# Changing a minibinder against ribosomal protein S20

The target is 40S ribosomal protein S20 from Hanseniaspora.

Target sequence: MSEVEKVEIQDQPEKVYYVQLNMVSSNVKELEEFATVAGNKFSALKTKKGPVRLPTKTLKITTRKTPNGEGSKTWETYELKVHKRYITGQIPASAIVHFLNFTVPSSVTVSIQTKESSA

Starting binder sequence: GSEEMLERLIERVKEELKELGFKEKAGEDFIYYNSDDYSYIRIRVDKDSIEITFKPGKGSPDSKSLQNKVIKILKKLLEELESQ

Modelled complex:
């Protein structure tokens, strides 16, 4: 019986990557739904952490409501609240596509950070 | 060597993004693409790490299709780094 495949596996174990999935949105409902879906997928990983809620960032945009020279000097402030979550896990190289196969809502910005786990 | 293979992969990635309607924007140490529907993709590749940031736009008909391409790009880049 040939053991060549087993020897090759023994000599070069599959690399495992630390993966951090960051997700950001101004739409908290869609963000939470996405974080739940991604979190459920990552639950198969024993190394899973999260979803972790990060502090909400408020961006303020101040503009003039009317052209200069009319009536009072009126400023209008628009607030944009940016919600952030992250999930982490250690994923074998062969499983990367599987664990990151989820649908991203158009309101959500996703950042996938990967690096080799320490050997 | 491996720099040559990574460079070819990056060029294929650029072609795929242009077919999706993205326009390349120059960055110092990353690839950045943007489209008229406000979707964008940013890719940064270092020796032992890869970061991909993406946002589907409102006009994007299927964020799943974009996300699937992004994840496949990530896997290919990781495989190339692994072979080094």
């Amino acid at each position: 019986m040939s053991e060549v495949e087993k020897v090759e596996i023994q000599d070069q174990p599959e690399k495992v990557y630390y993966v951090q999935l960051n997700m950001v949105s101004s739409n908290v409902k869609e963000l939470e739904e996405f974080a739940t879906v991604a979190g459920n997928k990552f639950s198969a990983l024993k190394t899973k952490k999260g979803p972790v809620r990060l502090p909400t960032k408020t961006l303020k945009i101040t503009t003039r409501k009317t052209p200069n020279g009319e009536g009072s000097k009126t400023w209008e402030t628009y607030e944009l609240k940016v919600h952030k979550r992250y999930i982490t896990g250690q994923i074998p190289a062969s499983a990367i596509v599987h664990f990151l196969n989820f649908t991203v809502p158009s309101s959500v910005t996703v950042s996938i950070q990967t690096k080799e786990s320490s050997a | 060597g491996s720099e040559e293979m990574l460079e070819r992969l990056i060029e294929r990635v650029k072609e795929e993004l242009k077919e999706l309607g993205f326009k390349e924007k120059a960055g110092e140490d990353f690839i950045y693409y943007n489209s008229d529907d406000y979707s964008y993709i940013r890719i940064r590749v270092d020796k032992d790490s890869i970061e991909i940031t993406f946002k589907p736009g409102k006009g994007s008909p299927d964020s799943k299709s974009l996300q699937n391409k992004v994840i496949k790009i990530l896997k290919k880049l990781l495989e190339e780094l692994e072979s080094q």

The effect of each change is inferred from predicted structures, so structures and outcomes alike are computed, not measured.

## The binder's strand 4 and helix 2

What consequence do F54Y in strand 4, with Q67T and L78P in helix 2, have for binding?

Result: Predicted binding becomes much weaker, and the starting design remains the parent. There, F54 lies against target V104, V110 and I112, Q67 hydrogen-bonds to the backbone of target L100 and F102, and L78 rests on target Y17, I96 and T114. The new design cannot be placed reliably. Proline disrupts helices, making L78P a suspect, though it is not tested alone.

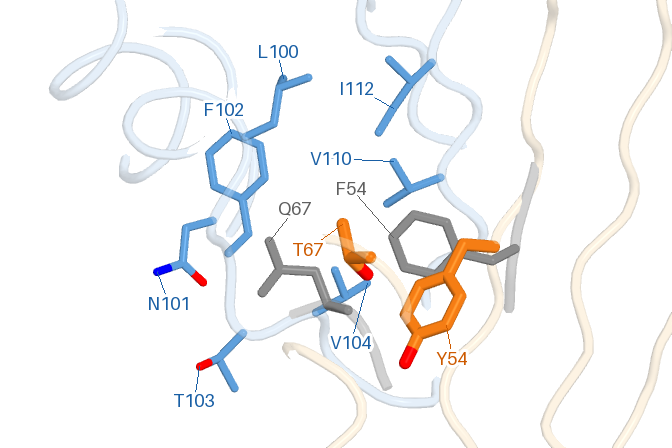
F54Y and Q67T near target L100 to V104, V110 and I112, with old side chains gray, new ones orange and target residues blue. Throughout, dashed lines are the polar contacts of just the one model drawn; only those that persist from model to model count as bonds in the text.

Does F54Y, with K64Q and Q67T in helix 2, reduce binding?

Result: No, it increases predicted binding, and this design becomes the parent. Y54 keeps the backbone bond to target V110 and the contact with V104, but leaves I112. K64 only leaned on target T103, whereas the amide of Q64 hydrogen-bonds to N101 and T103. The shorter T67 gives up glutamine's bonds. No single change can take the credit, but this combination's success strengthens the suspicion against L78P.

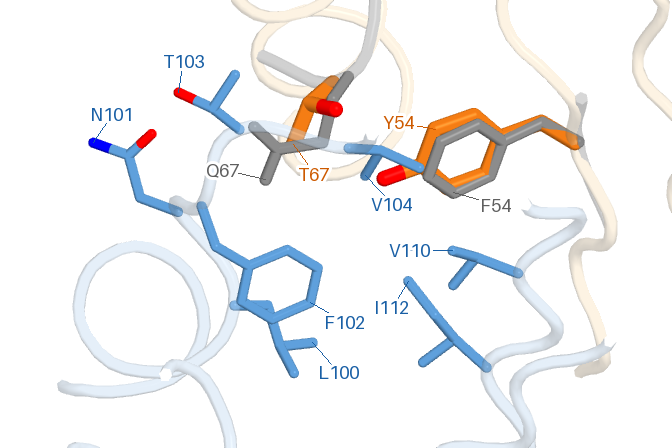
F54Y and Q67T beside target L100 to V104, V110 and I112.

Compared with the parent, does T53H in strand 4 improve binding?

Result: No, predicted binding declines, and threonine stays. Histidine touches and hydrogen-bonds to target S111 just as threonine does, but the binder's neighboring E51 loses its own bond to that serine. The ring may crowd a spot that suits a small, strand-favoring side chain.

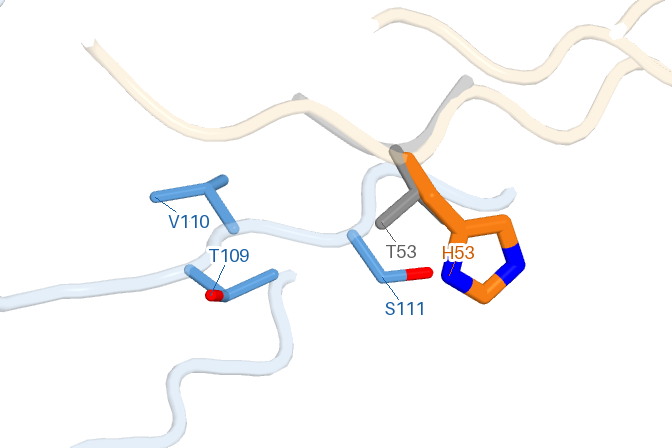
T53H opposite target T109, V110 and S111.

What would you expect S49E and I52R in strand 4, with S63V in helix 2, to do to binding?

Result: Probably weaken it greatly, so none is kept. In the parent, S49 touches target K115, I52 pairs its backbone with target I112, and S63 hydrogen-bonds to the backbone of target V104. The design has no dependable pose. Arginine may bring charge into a hydrophobic seam, and valine lacks serine's hydroxyl, but the effects cannot be separated.

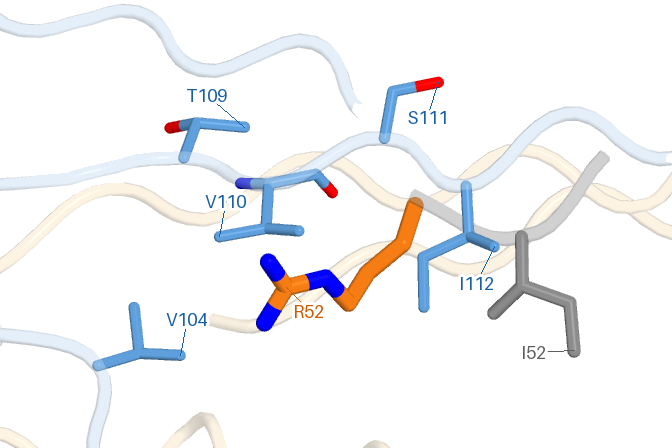
I52R laid onto the parent's pose, near target V104 and T109 to I112.

## Position 50 in strand 4

What consequence does I50W have for binding?

Result: Predicted binding becomes far weaker, and the change is dropped. I50 holds target T114 through backbone hydrogen bonds, and with tryptophan the prediction settles on no clear arrangement. The large ring may keep the strands too far apart to pair.

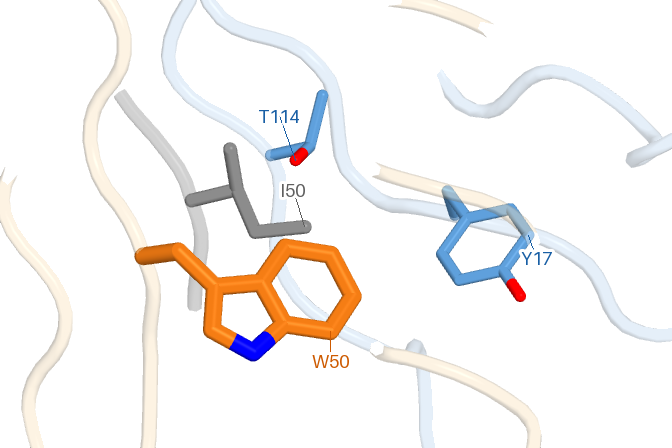
I50W laid onto the parent's pose, beside target Y17 and T114.

Does I50V reduce binding?

Result: No, it increases predicted binding, giving a new parent. The backbone bonds to target T114 persist, while binder E51 gains a hydrogen bond to target Q113 and binder L78 gains contact with T114. Valine favors strands as isoleucine does but is smaller, which may let its neighbors settle closer.

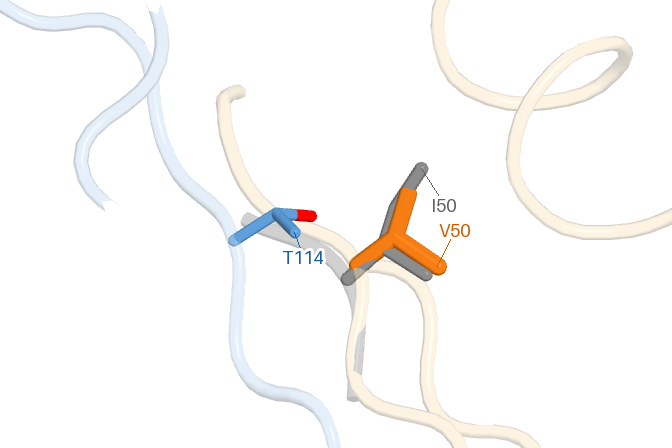
I50V beside target T114.

## Side chains along the helix and strand

Compared with the parent, does I71L in helix 2 improve binding?

Result: No, predicted binding is on a par, so the parent stands. Leucine covers target V97, L100 and N101, as isoleucine does. This largely hydrophobic patch seems to accept either shape.

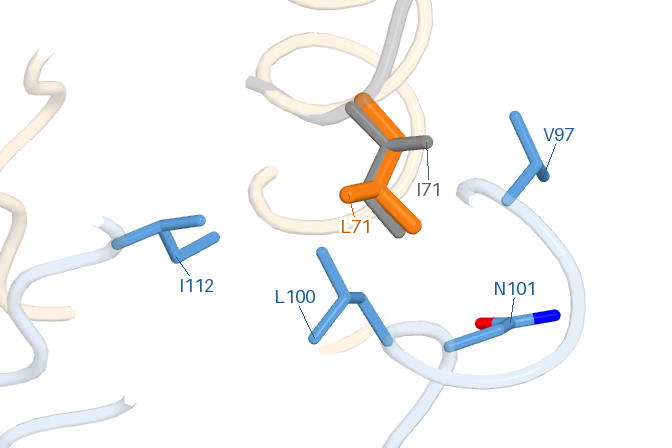
I71L among target V97, L100, N101 and I112.

What would you expect T67L in helix 2 to do to binding, if anything?

Result: Probably nothing, and it is not adopted. T67 only grazes target L100, F102 and V104, and leucine finds no lasting contact. Elsewhere, binder Q64, L74 and K75 gain contacts, while T53 and K55 lose their bonds to target S111 and S106. These shifts may offset each other.

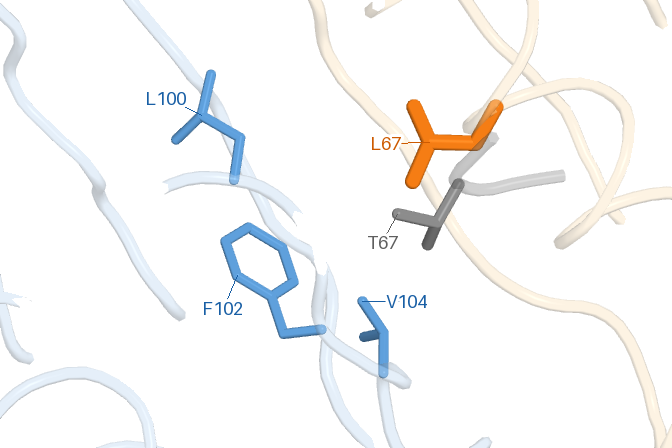
T67L near target L100, F102 and V104.

What consequence do E51L and T53E in strand 4, with I71Y in helix 2, have for binding?

Result: Predicted binding drops sharply, and all are discarded. In the parent, E51 hydrogen-bonds to target S111 and Q113, T53 also bonds to S111, and I71 covers the patch around target L100. No trustworthy pose emerges. The changes alter a polar network and add bulk to the patch at once, so the cause stays open.

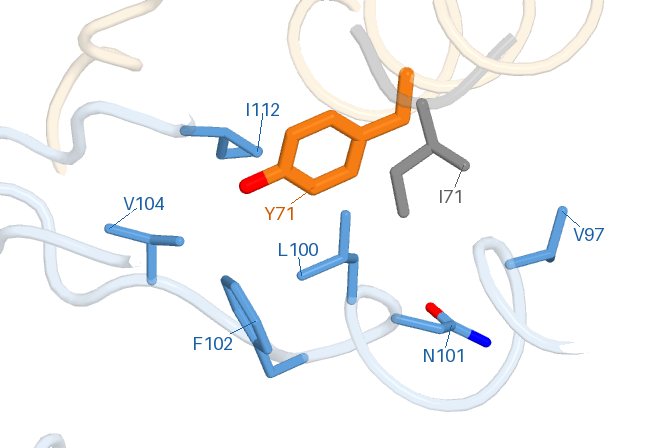
I71Y laid onto the parent's pose, among target V97, L100, N101, F102, V104 and I112.

Does K55E in strand 4 reduce binding?

Result: Yes, it greatly reduces predicted binding, so lysine stays. K55 hydrogen-bonds to the backbone of target S106 and lies against T109, whereas the glutamate design cannot be positioned with confidence. Since T67L loses that bond at no evident cost, the reversed charge may matter more: glutamate would be a poor neighbor for backbone carbonyl oxygens.

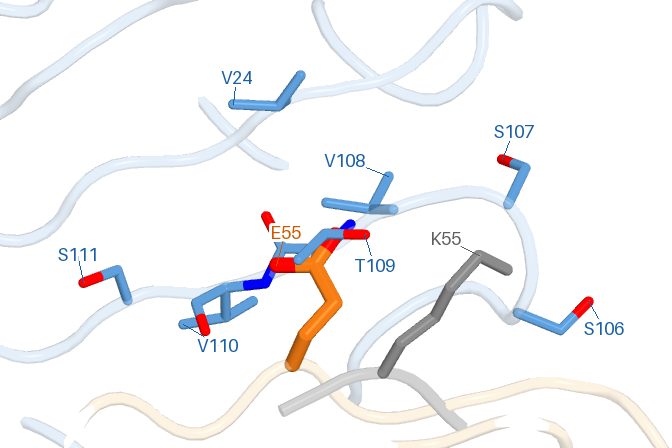
K55E laid onto the parent's pose, near target V24 and S106 to S111.

Compared with the parent, does E51I in strand 4 improve binding?

Result: No, predicted binding is about level, and E51 remains. Isoleucine cannot make glutamate's hydrogen bonds to target S111 and Q113, but still rests against Q113. Binder P56 also slips off target S106. The glutamate's bonds appear dispensable, perhaps because isoleucine suits a strand well.

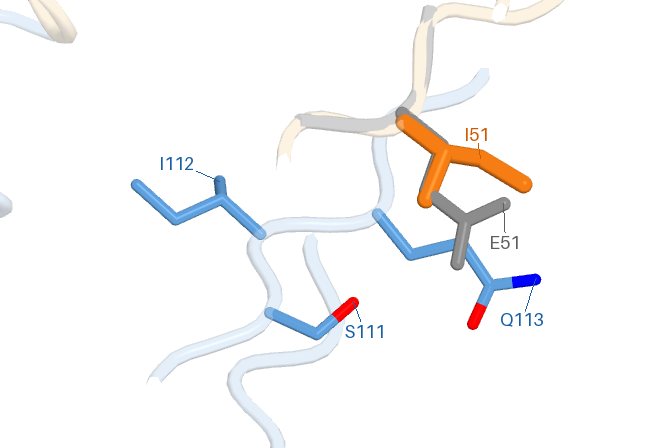
E51I opposite target S111, I112 and Q113.

What would you expect V50R in strand 4 to do to binding?

Result: Probably weaken it severely, so valine is retained. The parent's backbone pairing with target T114 gives way to an uncertain pose. With valine ahead of isoleucine, and both far ahead of tryptophan and arginine, this position seems to have little room.

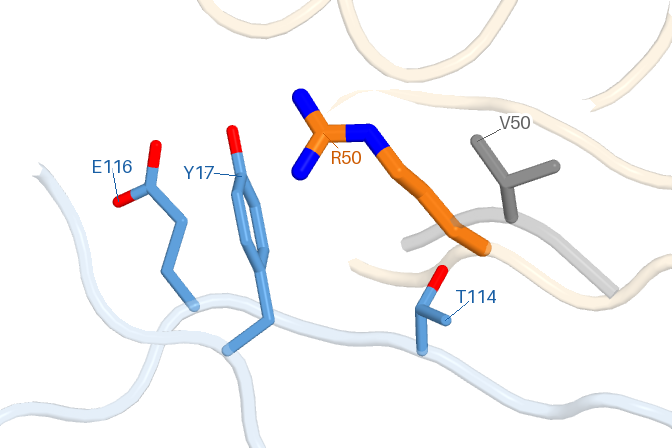
V50R laid onto the parent's pose, near target Y17, T114 and E116.

## Helix 2 and the loops

What consequence do A26P in a loop, with S63P and E82A in helix 2, have for binding?

Result: Predicted binding becomes much weaker, and the parent is unchanged. Position 26 makes no lasting target contact before or after. S63 loses its bond to target V104, and E82 its contacts with target K15 and Y17. The binder sits differently, with A82 brushing target V24, L59, L80 and V82. Either proline could distort the binder, but neither is isolated.

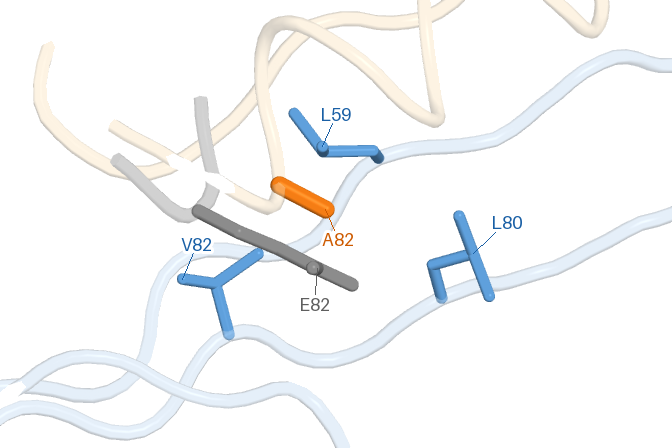
E82A near target L59, L80 and V82, with the parent binder laid onto this design's pose.

Does S49L in strand 4, with S63M and Q64T in helix 2, reduce binding?

Result: Yes, predicted binding falls steeply, and none carries forward. L49 only skims target K115, which serine lay against. M63 loses serine's bond to the backbone of target V104, and T64 bonds to target T103 but no longer to N101. Binder L78 also leaves target T114. Loosening at both ends of the interface may explain the decline.

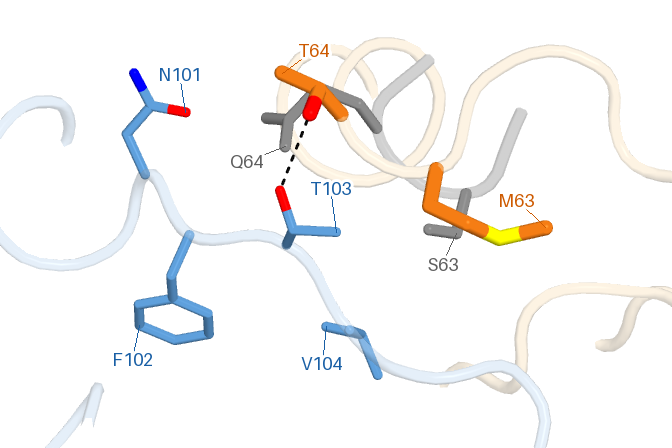
Q64T and S63M beside target N101 to V104.

Compared with the parent, does L78E in helix 2 improve binding?

Result: No, predicted binding declines greatly, so leucine is kept. L78 nestles against target Y17 and T114, and with glutamate no credible pose is found. Glutamate suits helices, so the likely trouble is a charge where a hydrophobic side chain was sheltered.

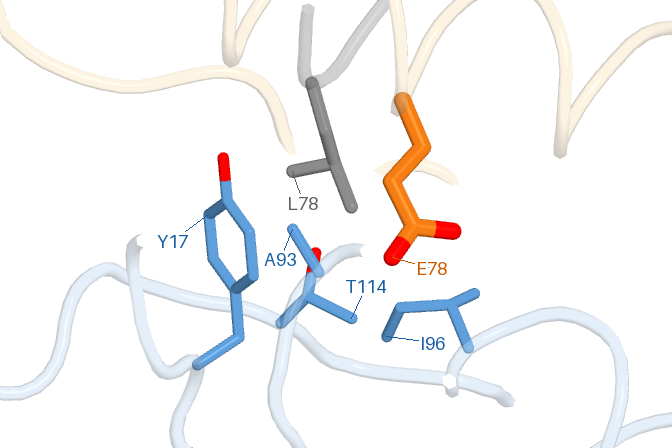
L78E laid onto the parent's pose, among target Y17, A93, I96 and T114.

What would you expect V70T in helix 2 to do to binding?

Result: Probably weaken it, and the change is left behind. V70 lightly touches target I112, and threonine loses that contact. Binder E51 also loses its bond to target Q113, and P56 its contact with target S106. The two side chains are similar in shape, so the hydroxyl may unsettle hydrophobic packing that supports the interface.

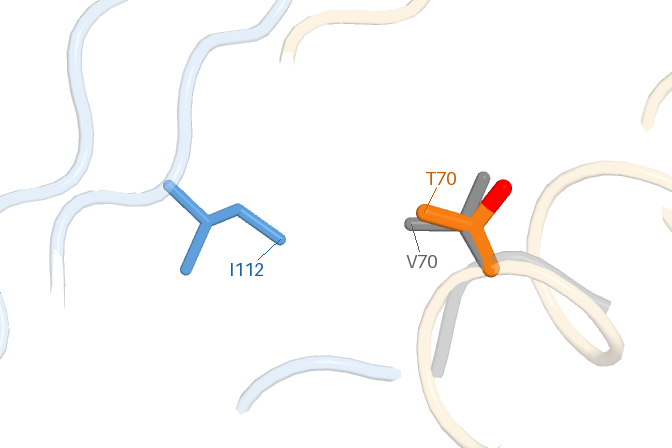
V70T near target I112.

What consequence does E82A in helix 2 have for binding on its own?

Result: Essentially none; predicted binding is unchanged, and the parent stands. Alanine still touches target K15 but loses glutamate's contact and hydrogen bond with Y17. These seem to add little, which points toward the prolines in the earlier design containing E82A.

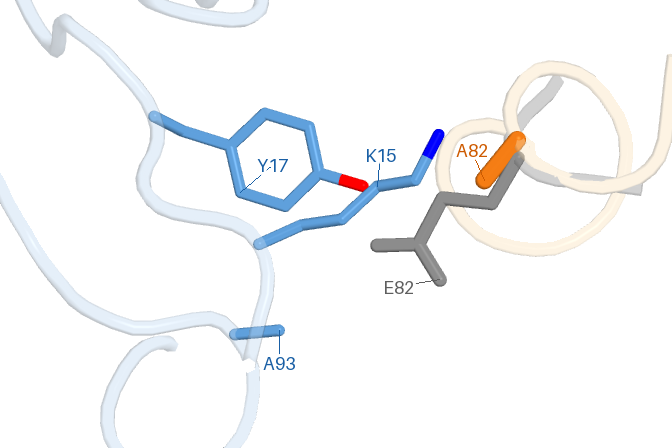
E82A beside target K15, Y17 and A93.

Does P56V, in the loop after strand 4, reduce binding?

Result: No, it increases predicted binding, and this design takes over as parent. Proline sits against target V104 and S106, while valine only brushes them, and binder K55 loses its bond to S106. The contacts do not explain the gain, though removing proline may let the backbone relax.

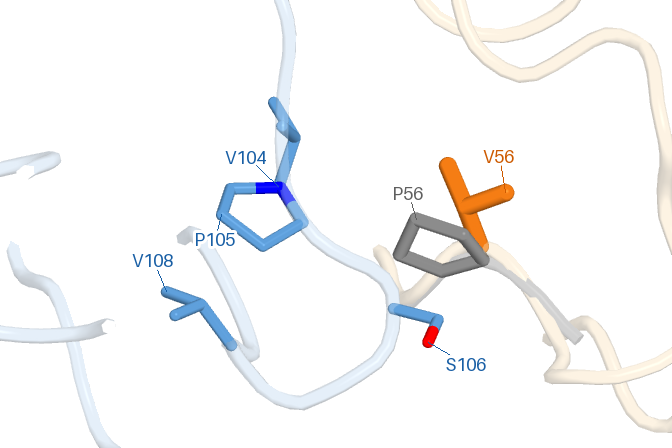
P56V near target V104, P105, S106 and V108.

Compared with the parent, does K55R in strand 4, with K69L and I71L in helix 2, improve binding?

Result: Yes, predicted binding improves, and all are kept. Arginine, a long hydrogen-bond donor, restores the bond to the backbone of target S106. Position 69 has no lasting target contact either way, and L71 covers the same patch as I71. Binder Y40 and Y54 gain contact with target T109 and I112 respectively, while Q64 loses its bond to target T103. I71L was neutral earlier, so K55R or K69L may contribute more, but neither is tested alone.

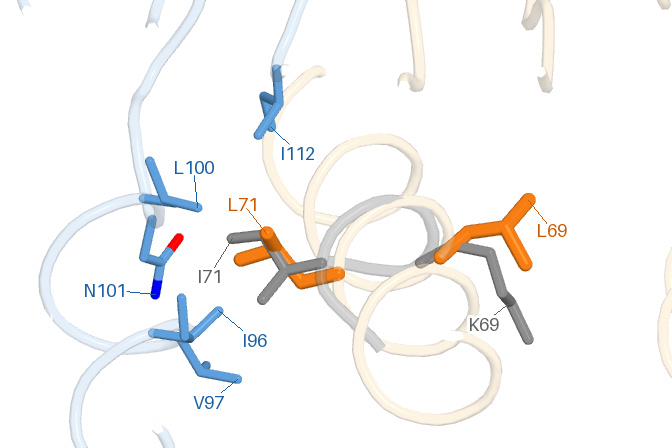
I71L and K69L, with target I96, V97, L100, N101 and I112.

## What the target asks of a binder

The best design carries I50V, F54Y, K55R, P56V, K64Q, Q67T, K69L and I71L. It is predicted to bind far better than the starting design, with a confidently modelled interface.

Final binder sequence: GSEEMLERLIERVKEELKELGFKEKAGEDFIYYNSDDYSYIRIRVDKDSVEITYRVGKGSPDSQSLTNLVLKILKKLLEELESQ

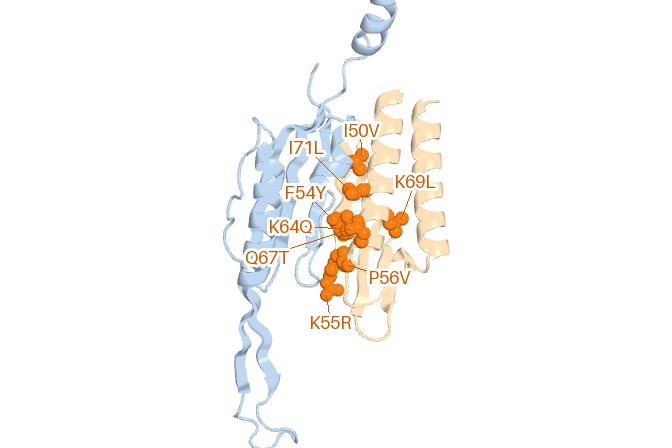
The final complex, with the target pale blue, the binder pale orange and side chains that differ from the start as orange spheres.

The predictions favor a binder strand whose positions 50, 52 and 54 pair backbone to backbone with target T114, I112 and V110. The best design has a compact valine at 50, isoleucine at 52 and an aromatic ring at 54 against target V104, V110 and I112. Threonine is preferred to histidine at 53, a positive side chain suits 55, and valine is preferred to proline at 56.

On helix 2, they favor hydrophobic side chains: valine at 70, leucine or isoleucine at 71 against target V97 and L100, and leucine at 78 against target Y17 and T114. Binder S63 and Q64 bond to the target loop from N101 to V104, though their value is tested only in combinations. Positions 51, 67 and 82 each tolerate the nonpolar replacement tried alone.

The predictions argue against bulk at 50, negative charge at 55 or 78, a hydroxyl at 70 and, less certainly, arginine at 52 or proline in helix 2.